Mutating a minibinder against adenylate kinase

A leucine on the surface of the target, adenylate kinase from Nitrososphaerota, offers both a greasy side chain and a backbone hydrogen-bonding partner to the minibinder studied here.

Target sequence: MIVVTGSPGTGKHSVSDVLSGMLGLPVLDINGIASGAGLAGPGGVDTDLLRGQVRGRDGIAVGHLAPYVVDDPEAAVILRRSPYELERVYGGRGYDRAKISENVAAEILGVVAYEALSRYGEAAVQVDSTGRTAQETAEAAGRCMDGAPGDEVDWLGMVHEAGDIGRFFA

Starting binder: MTLAEKIEEDHKELIRSTFEKWIKEAEESGDKEKAEELKSALEYVQELLDAPWYVLENHYILPGEGPDGNEFSNKTFLELYR

Predicted complex (target, then binder):
């Protein structure tokens, strides 16, 4: 199993579609599986039941919930994206300002990324999708699966240097 | 404490210490407005870091990519958690 995870708007599905073609593996959309099994609701998803839905399958597991339901991936690709790009993505989705700021803040703080890193350790690699196409990002991910170092991101430092802490953490 | 739990605690502590350093620098430079902005931001950051983003009983998911592919609401995660 290959995992592709990351914050909303980092391009998880687009990158997974390219990786699927490169690796000859099916895409397993974790949110789609949860919905199709009737596990999704206003209270969220029971990850123990969802794990039972994905156990023993092979493919590219896509979603921010993947680290809770895939135990021993061959590799985990953690997509990162600039808070400034994400702000534009979320604005295009029609989110109000408070929702945009909270979701961007979560990426700046690495909430999704550090959950995956803590669970997967050396199997996980970060890939920065900022300014890249899905093809370019998938090719970078492929190189990391072959042993290339992942990307390092410091969104908190970037936002502070730009004077934007109050913009995202108000 | 597991290795995973230690990695998470080290990450949270790095963020806290980074803000504390910036607050101290702002105070030492006499920029009271910046220091207060950073203090207020750190309080919010602590709430986000301590939030149970993937809590089993109340599986709160980041808005925009919920389990069904849509937002559960236009509310923030903290509004739903609190």
């Amino acid at each position: 199993m290959i995992v592709v995870t990351g914050s909303p708007g980092t391009g998880k599905h687009s990158v997974s579609d390219v990786l699927s073609g490169m690796l000859g593996l099916p895409v397993l959309d974790i949110n789609g599986i949860a919905s199709g099994a009737g596990l999704a609701g206003p209270g969220g998803v029971d990850t123990d039941l969802l794990r039972g839905q994905v156990r023993g399958r092979d493919g590219i597991a896509v979603g921010h919930l993947a680290p809770y339901v895939v135990d021993d991936p061959e590799a985990a690709v953690i997509l990162r994206r600039s808070p400034y790009e994400l702000e534009r993505v979320y604005g295009g989705r029609g989110y109000d300002r408070a929702k945009i700021s909270e979701n961007v803040a979560a990426e700046i703080l690495g909430v999704v990324a550090y959950e995956a890193l803590s669970r997967y350790g050396e199997a996980a690699v970060q890939v920065d999708s900022t300014g890249r196409t899905a093809q370019e990002t998938a090719e970078a991910a492929g190189r990391c699966m072959d042993g290339a170092p992942g990307d390092e991101v410091d969104w908190l430092g970037m936002v502070h240097e730009a004077g934007d802490i109050g913009r995202f953490f108000a | 404490m597991t290795l995973a739990e230690k990695i998470e605690e080290d990450h949270k502590e790095l963020i806290r210490s980074t803000f504390e350093k910036w607050i101290k620098e702002a105070e030492e430079s006499g920029d009271k407005e910046k220091a207060e902005e950073l203090k207020s931001a750190l309080e919010y950051v602590q709430e986000l870091l301590d939030a149970p983003w993937y809590v089993l009983e109340n599986h709160y998911i980041l808005p925009g990519e919920g389990p069904d592919g849509n937002e559960f609401s236009n509310k923030t995660f903290l509004e739903l958690y609190r």

That leucine is target L109, which meets binder helices 1 and 2. Farther along the binder, a long loop and helix 3 make largely polar contacts. All structures and binding effects here are computed, and only experiments could confirm them. Each step mutates the template, the best binder so far.

Step 1. What does Y44R do in binder helix 2?

Prediction: Stability is essentially unchanged. Arginine lies against target F169 as tyrosine did, perhaps using its long hydrocarbon stem. The pose shifts, and binder A41 leaves F169. The template stays.

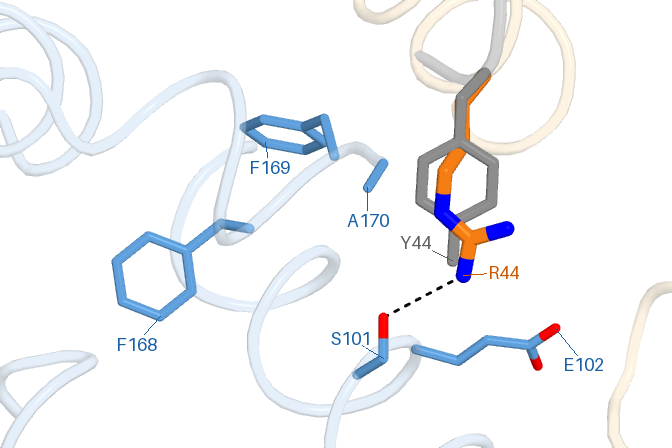
Y44R near target F168 and F169, with the old side chain gray, the new one orange and target residues blue. Each close-up shows one of several predicted models, with close polar atoms joined by dashes; a bond that most other predictions lack is treated as absent in the text.

Step 2. What happens when Y44R is paired with a loop mutation, as Y44R/T76S?

Prediction: The effect is neutral. Binder R44 again rests on target F169. The smaller S76 gives up threonine's contact with target A98 but forms a hydrogen bond to target E102. Other contacts come and go as the pose moves, and neither mutation is kept.

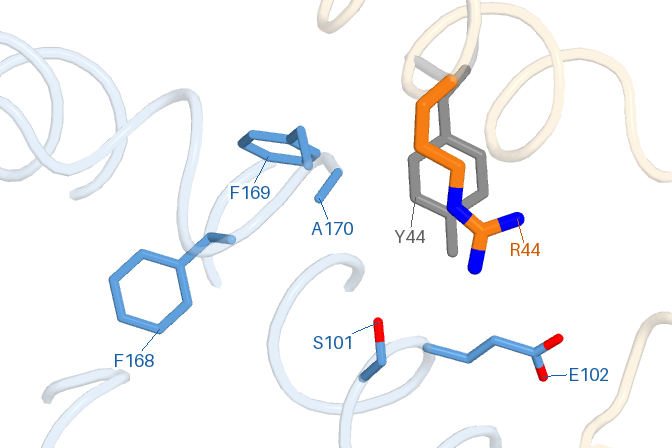
Y44R beside target E102, F168 and F169.

Step 3. How does I61R/T76S, both in the binder's loop, fare?

Prediction: The pair stabilizes the complex and enters the template. S76 again donates a hydrogen bond to target E102. Position 61 goes from grazing target V45 and H64 to grazing N31 and K99. In the shifted pose, binder I7 reaches target Y114 and E115, and binder H11 reaches V111. The same S76 bond brought no net gain in step 2, so the credit cannot go to it alone.

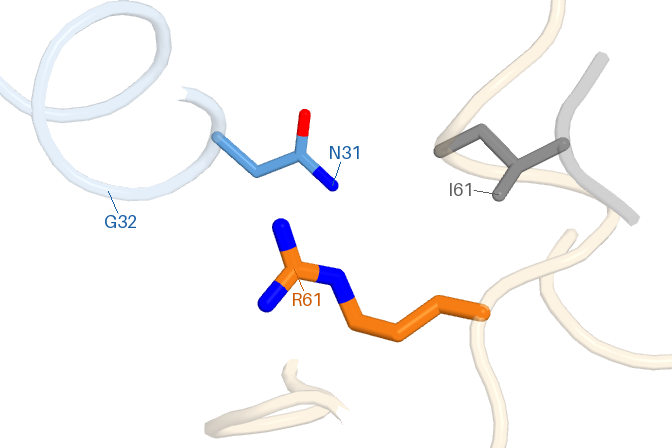
I61R near target N31 and G32, with the old binder laid onto the new pose.

Step 4. What follows from A4W/K75D, in helix 1 and the loop?

Prediction: The effect is negative. Binder A4 sits against target Y68, whereas tryptophan finds no lasting partner, possibly being too bulky there. Position 75 only brushes target K99 with either charge. The binder shifts, gaining contacts through F72 but losing H59's backbone hydrogen bond to target K99. Either mutation could be responsible, and both are dropped.

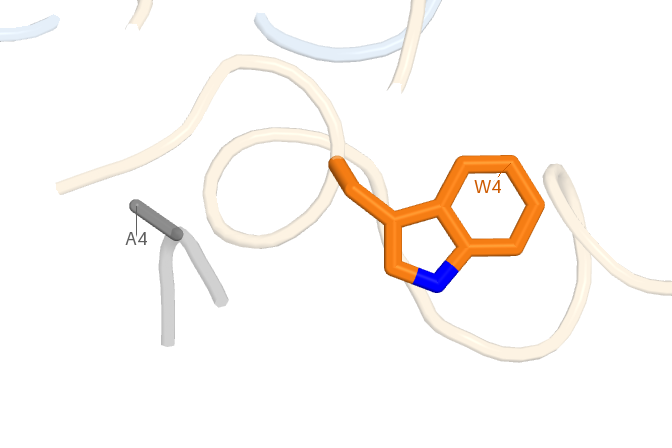
A4W, with the old binder laid onto the new pose and no target residue close enough to draw.

Step 5. What is the effect of P52F in helix 2?

Prediction: It stabilizes the complex. Proline has no consistent target contact, while phenylalanine nestles against target E102, A105, A106, L109 and V111. The ring probably covers a mostly nonpolar patch that proline cannot reach. The pose also adjusts, bringing binder W53 onto target Y114 and E115. F52 joins the template.

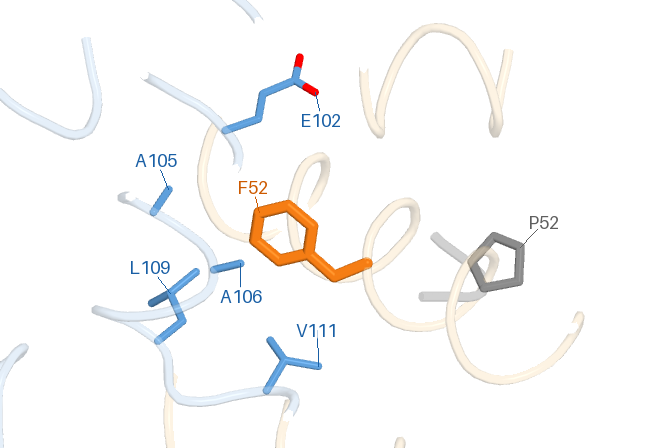
P52F among target E102, A105, A106, L109 and V111, with the old binder laid onto the new pose.

Step 6. How does the complex respond to F72M/S73V in the loop?

Prediction: Its stability hardly changes. Methionine only skims target P42, where phenylalanine packed, and position 73 loses its backbone hydrogen bond to target K99. These contacts appear dispensable, and the template stands.

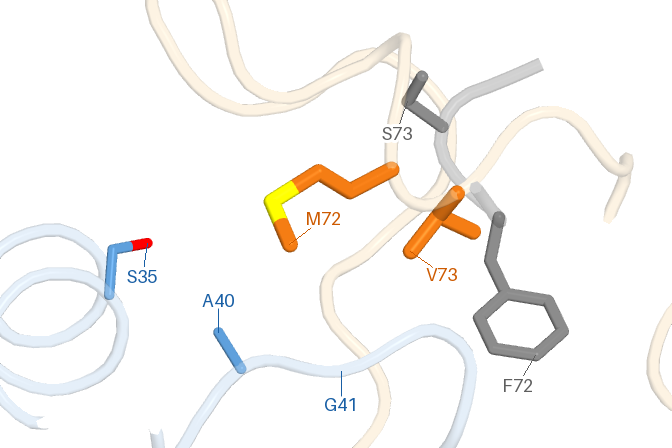
F72M/S73V near target S35, A40 and G41, with the old binder laid onto the new pose.

Step 7. What does L3F/L14E do in helix 1?

Prediction: There is no appreciable effect. The larger F3 settles against target R119, while the charged E14 loses most of leucine's contact with target Y114. The changes may cancel, or both may be minor. Neither is retained.

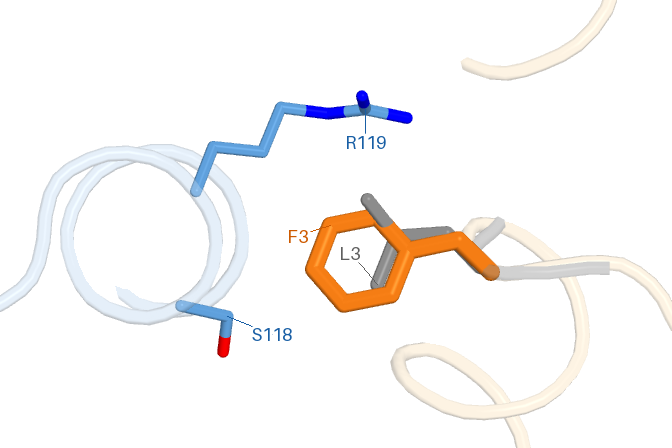
L3F beside target S118 and R119.

Step 8. What comes of R61I/F77T, in the loop and helix 3?

Prediction: Stability stays about level. Isoleucine touches target N31, as arginine now does, and adds V45. Threonine loses the ring's packing on target E102 and N103 but preserves the backbone hydrogen bond to E102. Arginine at 61 thus seems unnecessary in this setting, although the template keeps R61 and F77.

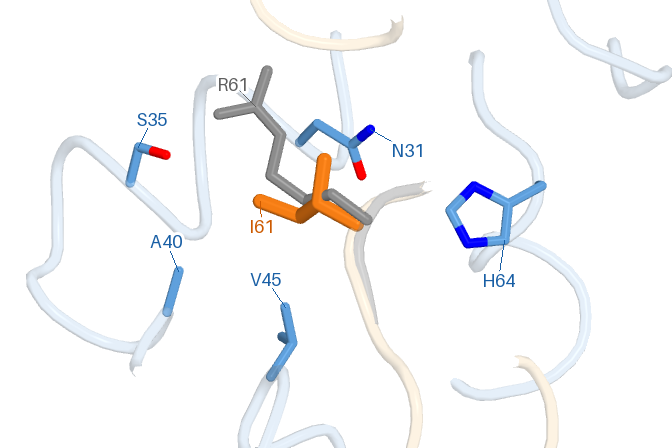
R61I near target N31, V45 and H64.

Step 9. What about L38K in helix 2?

Prediction: The effect is neutral, so L38 stays. Lysine packs against target I165 as leucine did, plausibly through its methylene groups, with the charged tip left in water.

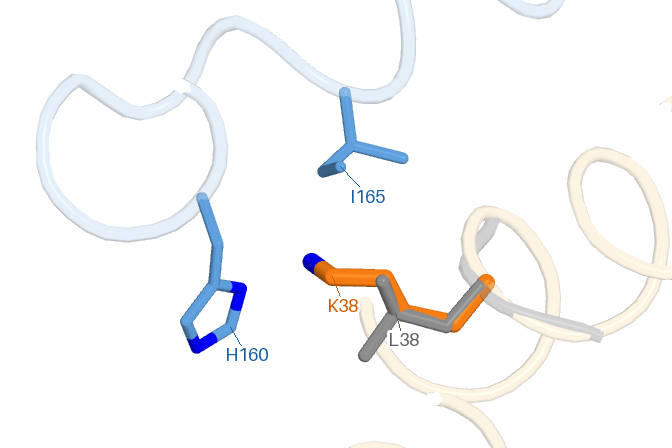
L38K beside target H160 and I165.

Step 10. How does H11L/F19W in helix 1 turn out?

Prediction: The pair destabilizes the complex and is discarded. Leucine still touches target V111 and Y114, but loses histidine's packing on L109 and cannot replace its hydrogen bond to that residue's backbone. W19 keeps target L156 and I165 and adds F169. The missing hydrogen bond is a plausible cause, though the bulkier tryptophan is never tested separately.

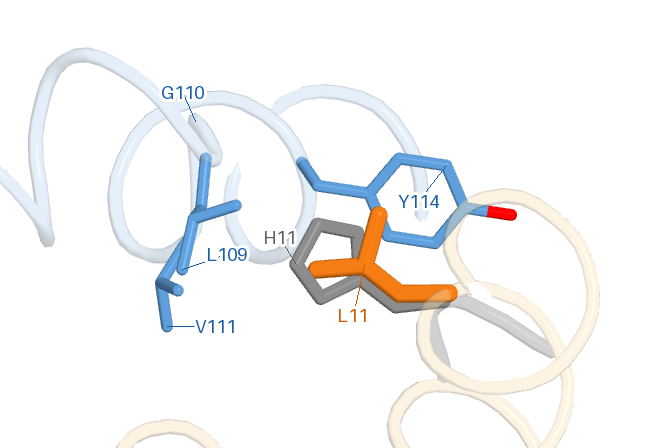
H11L near target L109, G110, V111 and Y114.

Step 11. What does L78F do in helix 3?

Prediction: It makes little difference. Both residues lean on target E102 and bond to it through the backbone, which needs no particular side chain. L78 remains.

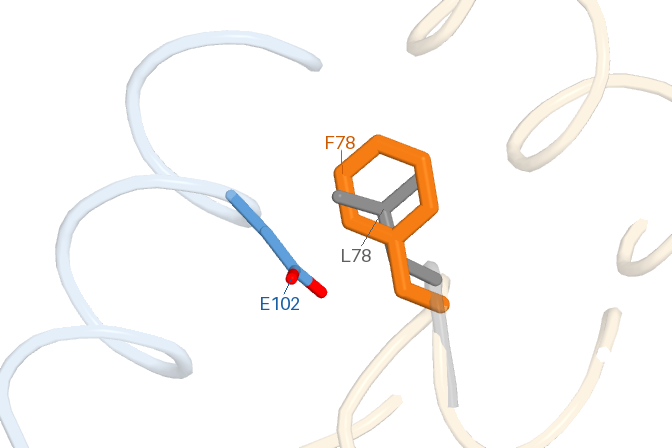
L78F beside target E102.

Step 12. What is the result of I15V in helix 1?

Prediction: The complex is about as stable as before. Valine, one carbon smaller, still reaches target L109, although binder L14 slips off target Y114. The template is unchanged.

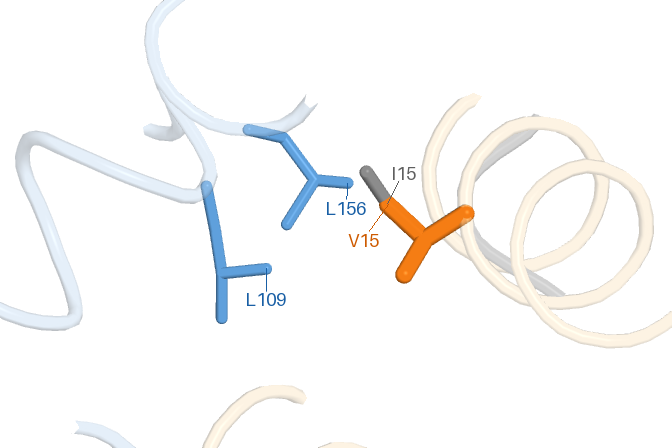
I15V near target L109 and L156.

Step 13. How does E57K/L62M, in helix 2 and the loop, compare?

Prediction: It is on a par with the template and is not adopted. Position 57 scarcely meets target Y68 with either charge. Methionine, nonpolar and similar in size to leucine, preserves the packing on target P8 and H64.

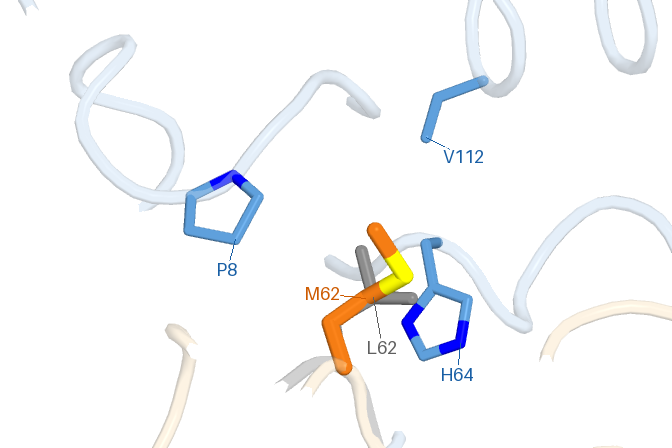
L62M near target P8, H64 and V112.

Step 14. What happens with I15L/G66W, in helix 1 and the loop?

Prediction: The net effect is negligible. Leucine maintains the contact with target L109, as valine did. Despite its size, W66 only grazes target Y95, much as glycine grazed K99. Neither mutation is carried forward.

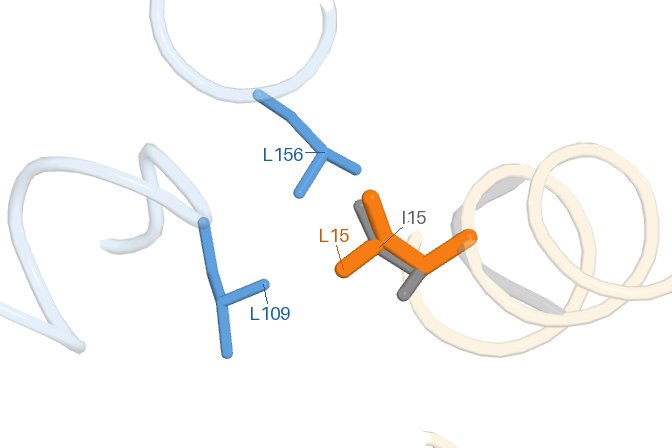
I15L near target L109 and L156.

Step 15. What does L49Y do in helix 2?

Prediction: It destabilizes the complex. Leucine packs against target L109, but tyrosine holds no stable contact, suggesting that its longer, polar-tipped ring fits poorly. Binder L48 also leaves target F169, and binder L14 and W53 leave target Y114. New contacts at target E102 and H64 apparently do not compensate, and L49 is kept.

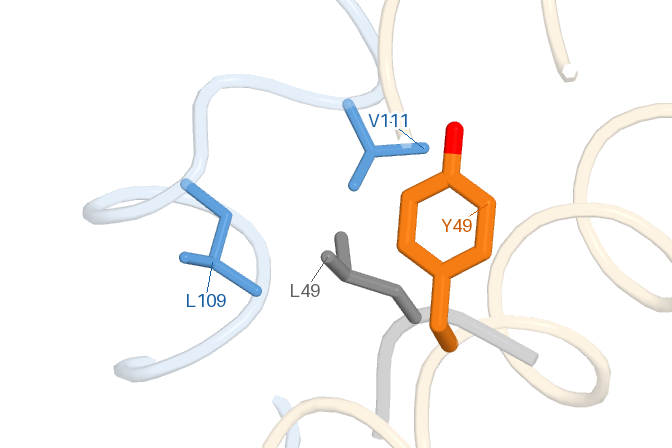
L49Y near target L109 and V111.

The best design is the template from step 5, carrying P52F/I61R/T76S. It is predicted to form a far more stable complex than the starting binder, and its interface is modelled with confidence.

Final binder: MTLAEKIEEDHKELIRSTFEKWIKEAEESGDKEKAEELKSALEYVQELLDAFWYVLENHYRLPGEGPDGNEFSNKSFLELYR

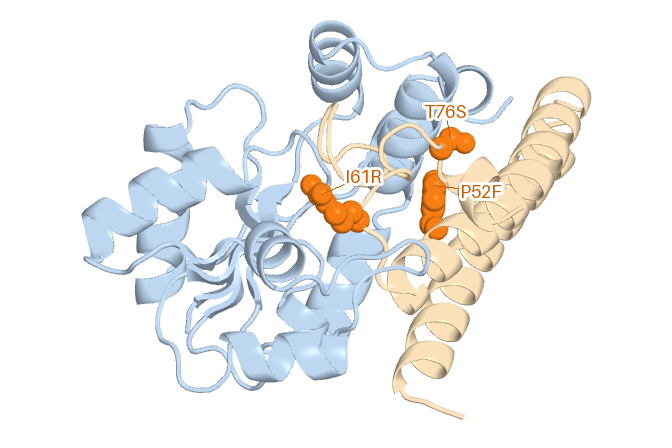
The final complex, with the target pale blue, the binder pale orange and side chains that differ from the start as orange spheres.

The predictions favor close nonpolar packing around target L109 and V111. On the binder, that means phenylalanine at 52, the only gain traced to a single mutation, and leucine at 49. Position 15 accepts isoleucine, valine or leucine. Histidine at 11 is worth preserving for its bond to the target L109 backbone, although the evidence comes from a double mutation.

Around this center, binder W53 covers target V111 and Y114, while binder F19, W22 and V45 cover the hydrophobic surface formed by target L156, I165 and F169. Target E102 takes hydrogen bonds from binder S76 and the backbone at 77 and 78, and target K12 pairs with binder E65. Long charged side chains are tolerated at binder 38 and 44, but offer no predicted gain.

The predictions argue against tyrosine at 49 and against the pairs H11L/F19W and A4W/K75D. Extra bulk is favored where it covers the patch beside target L109, while the larger side chains tried at 3, 66 and 78 bring no evident benefit.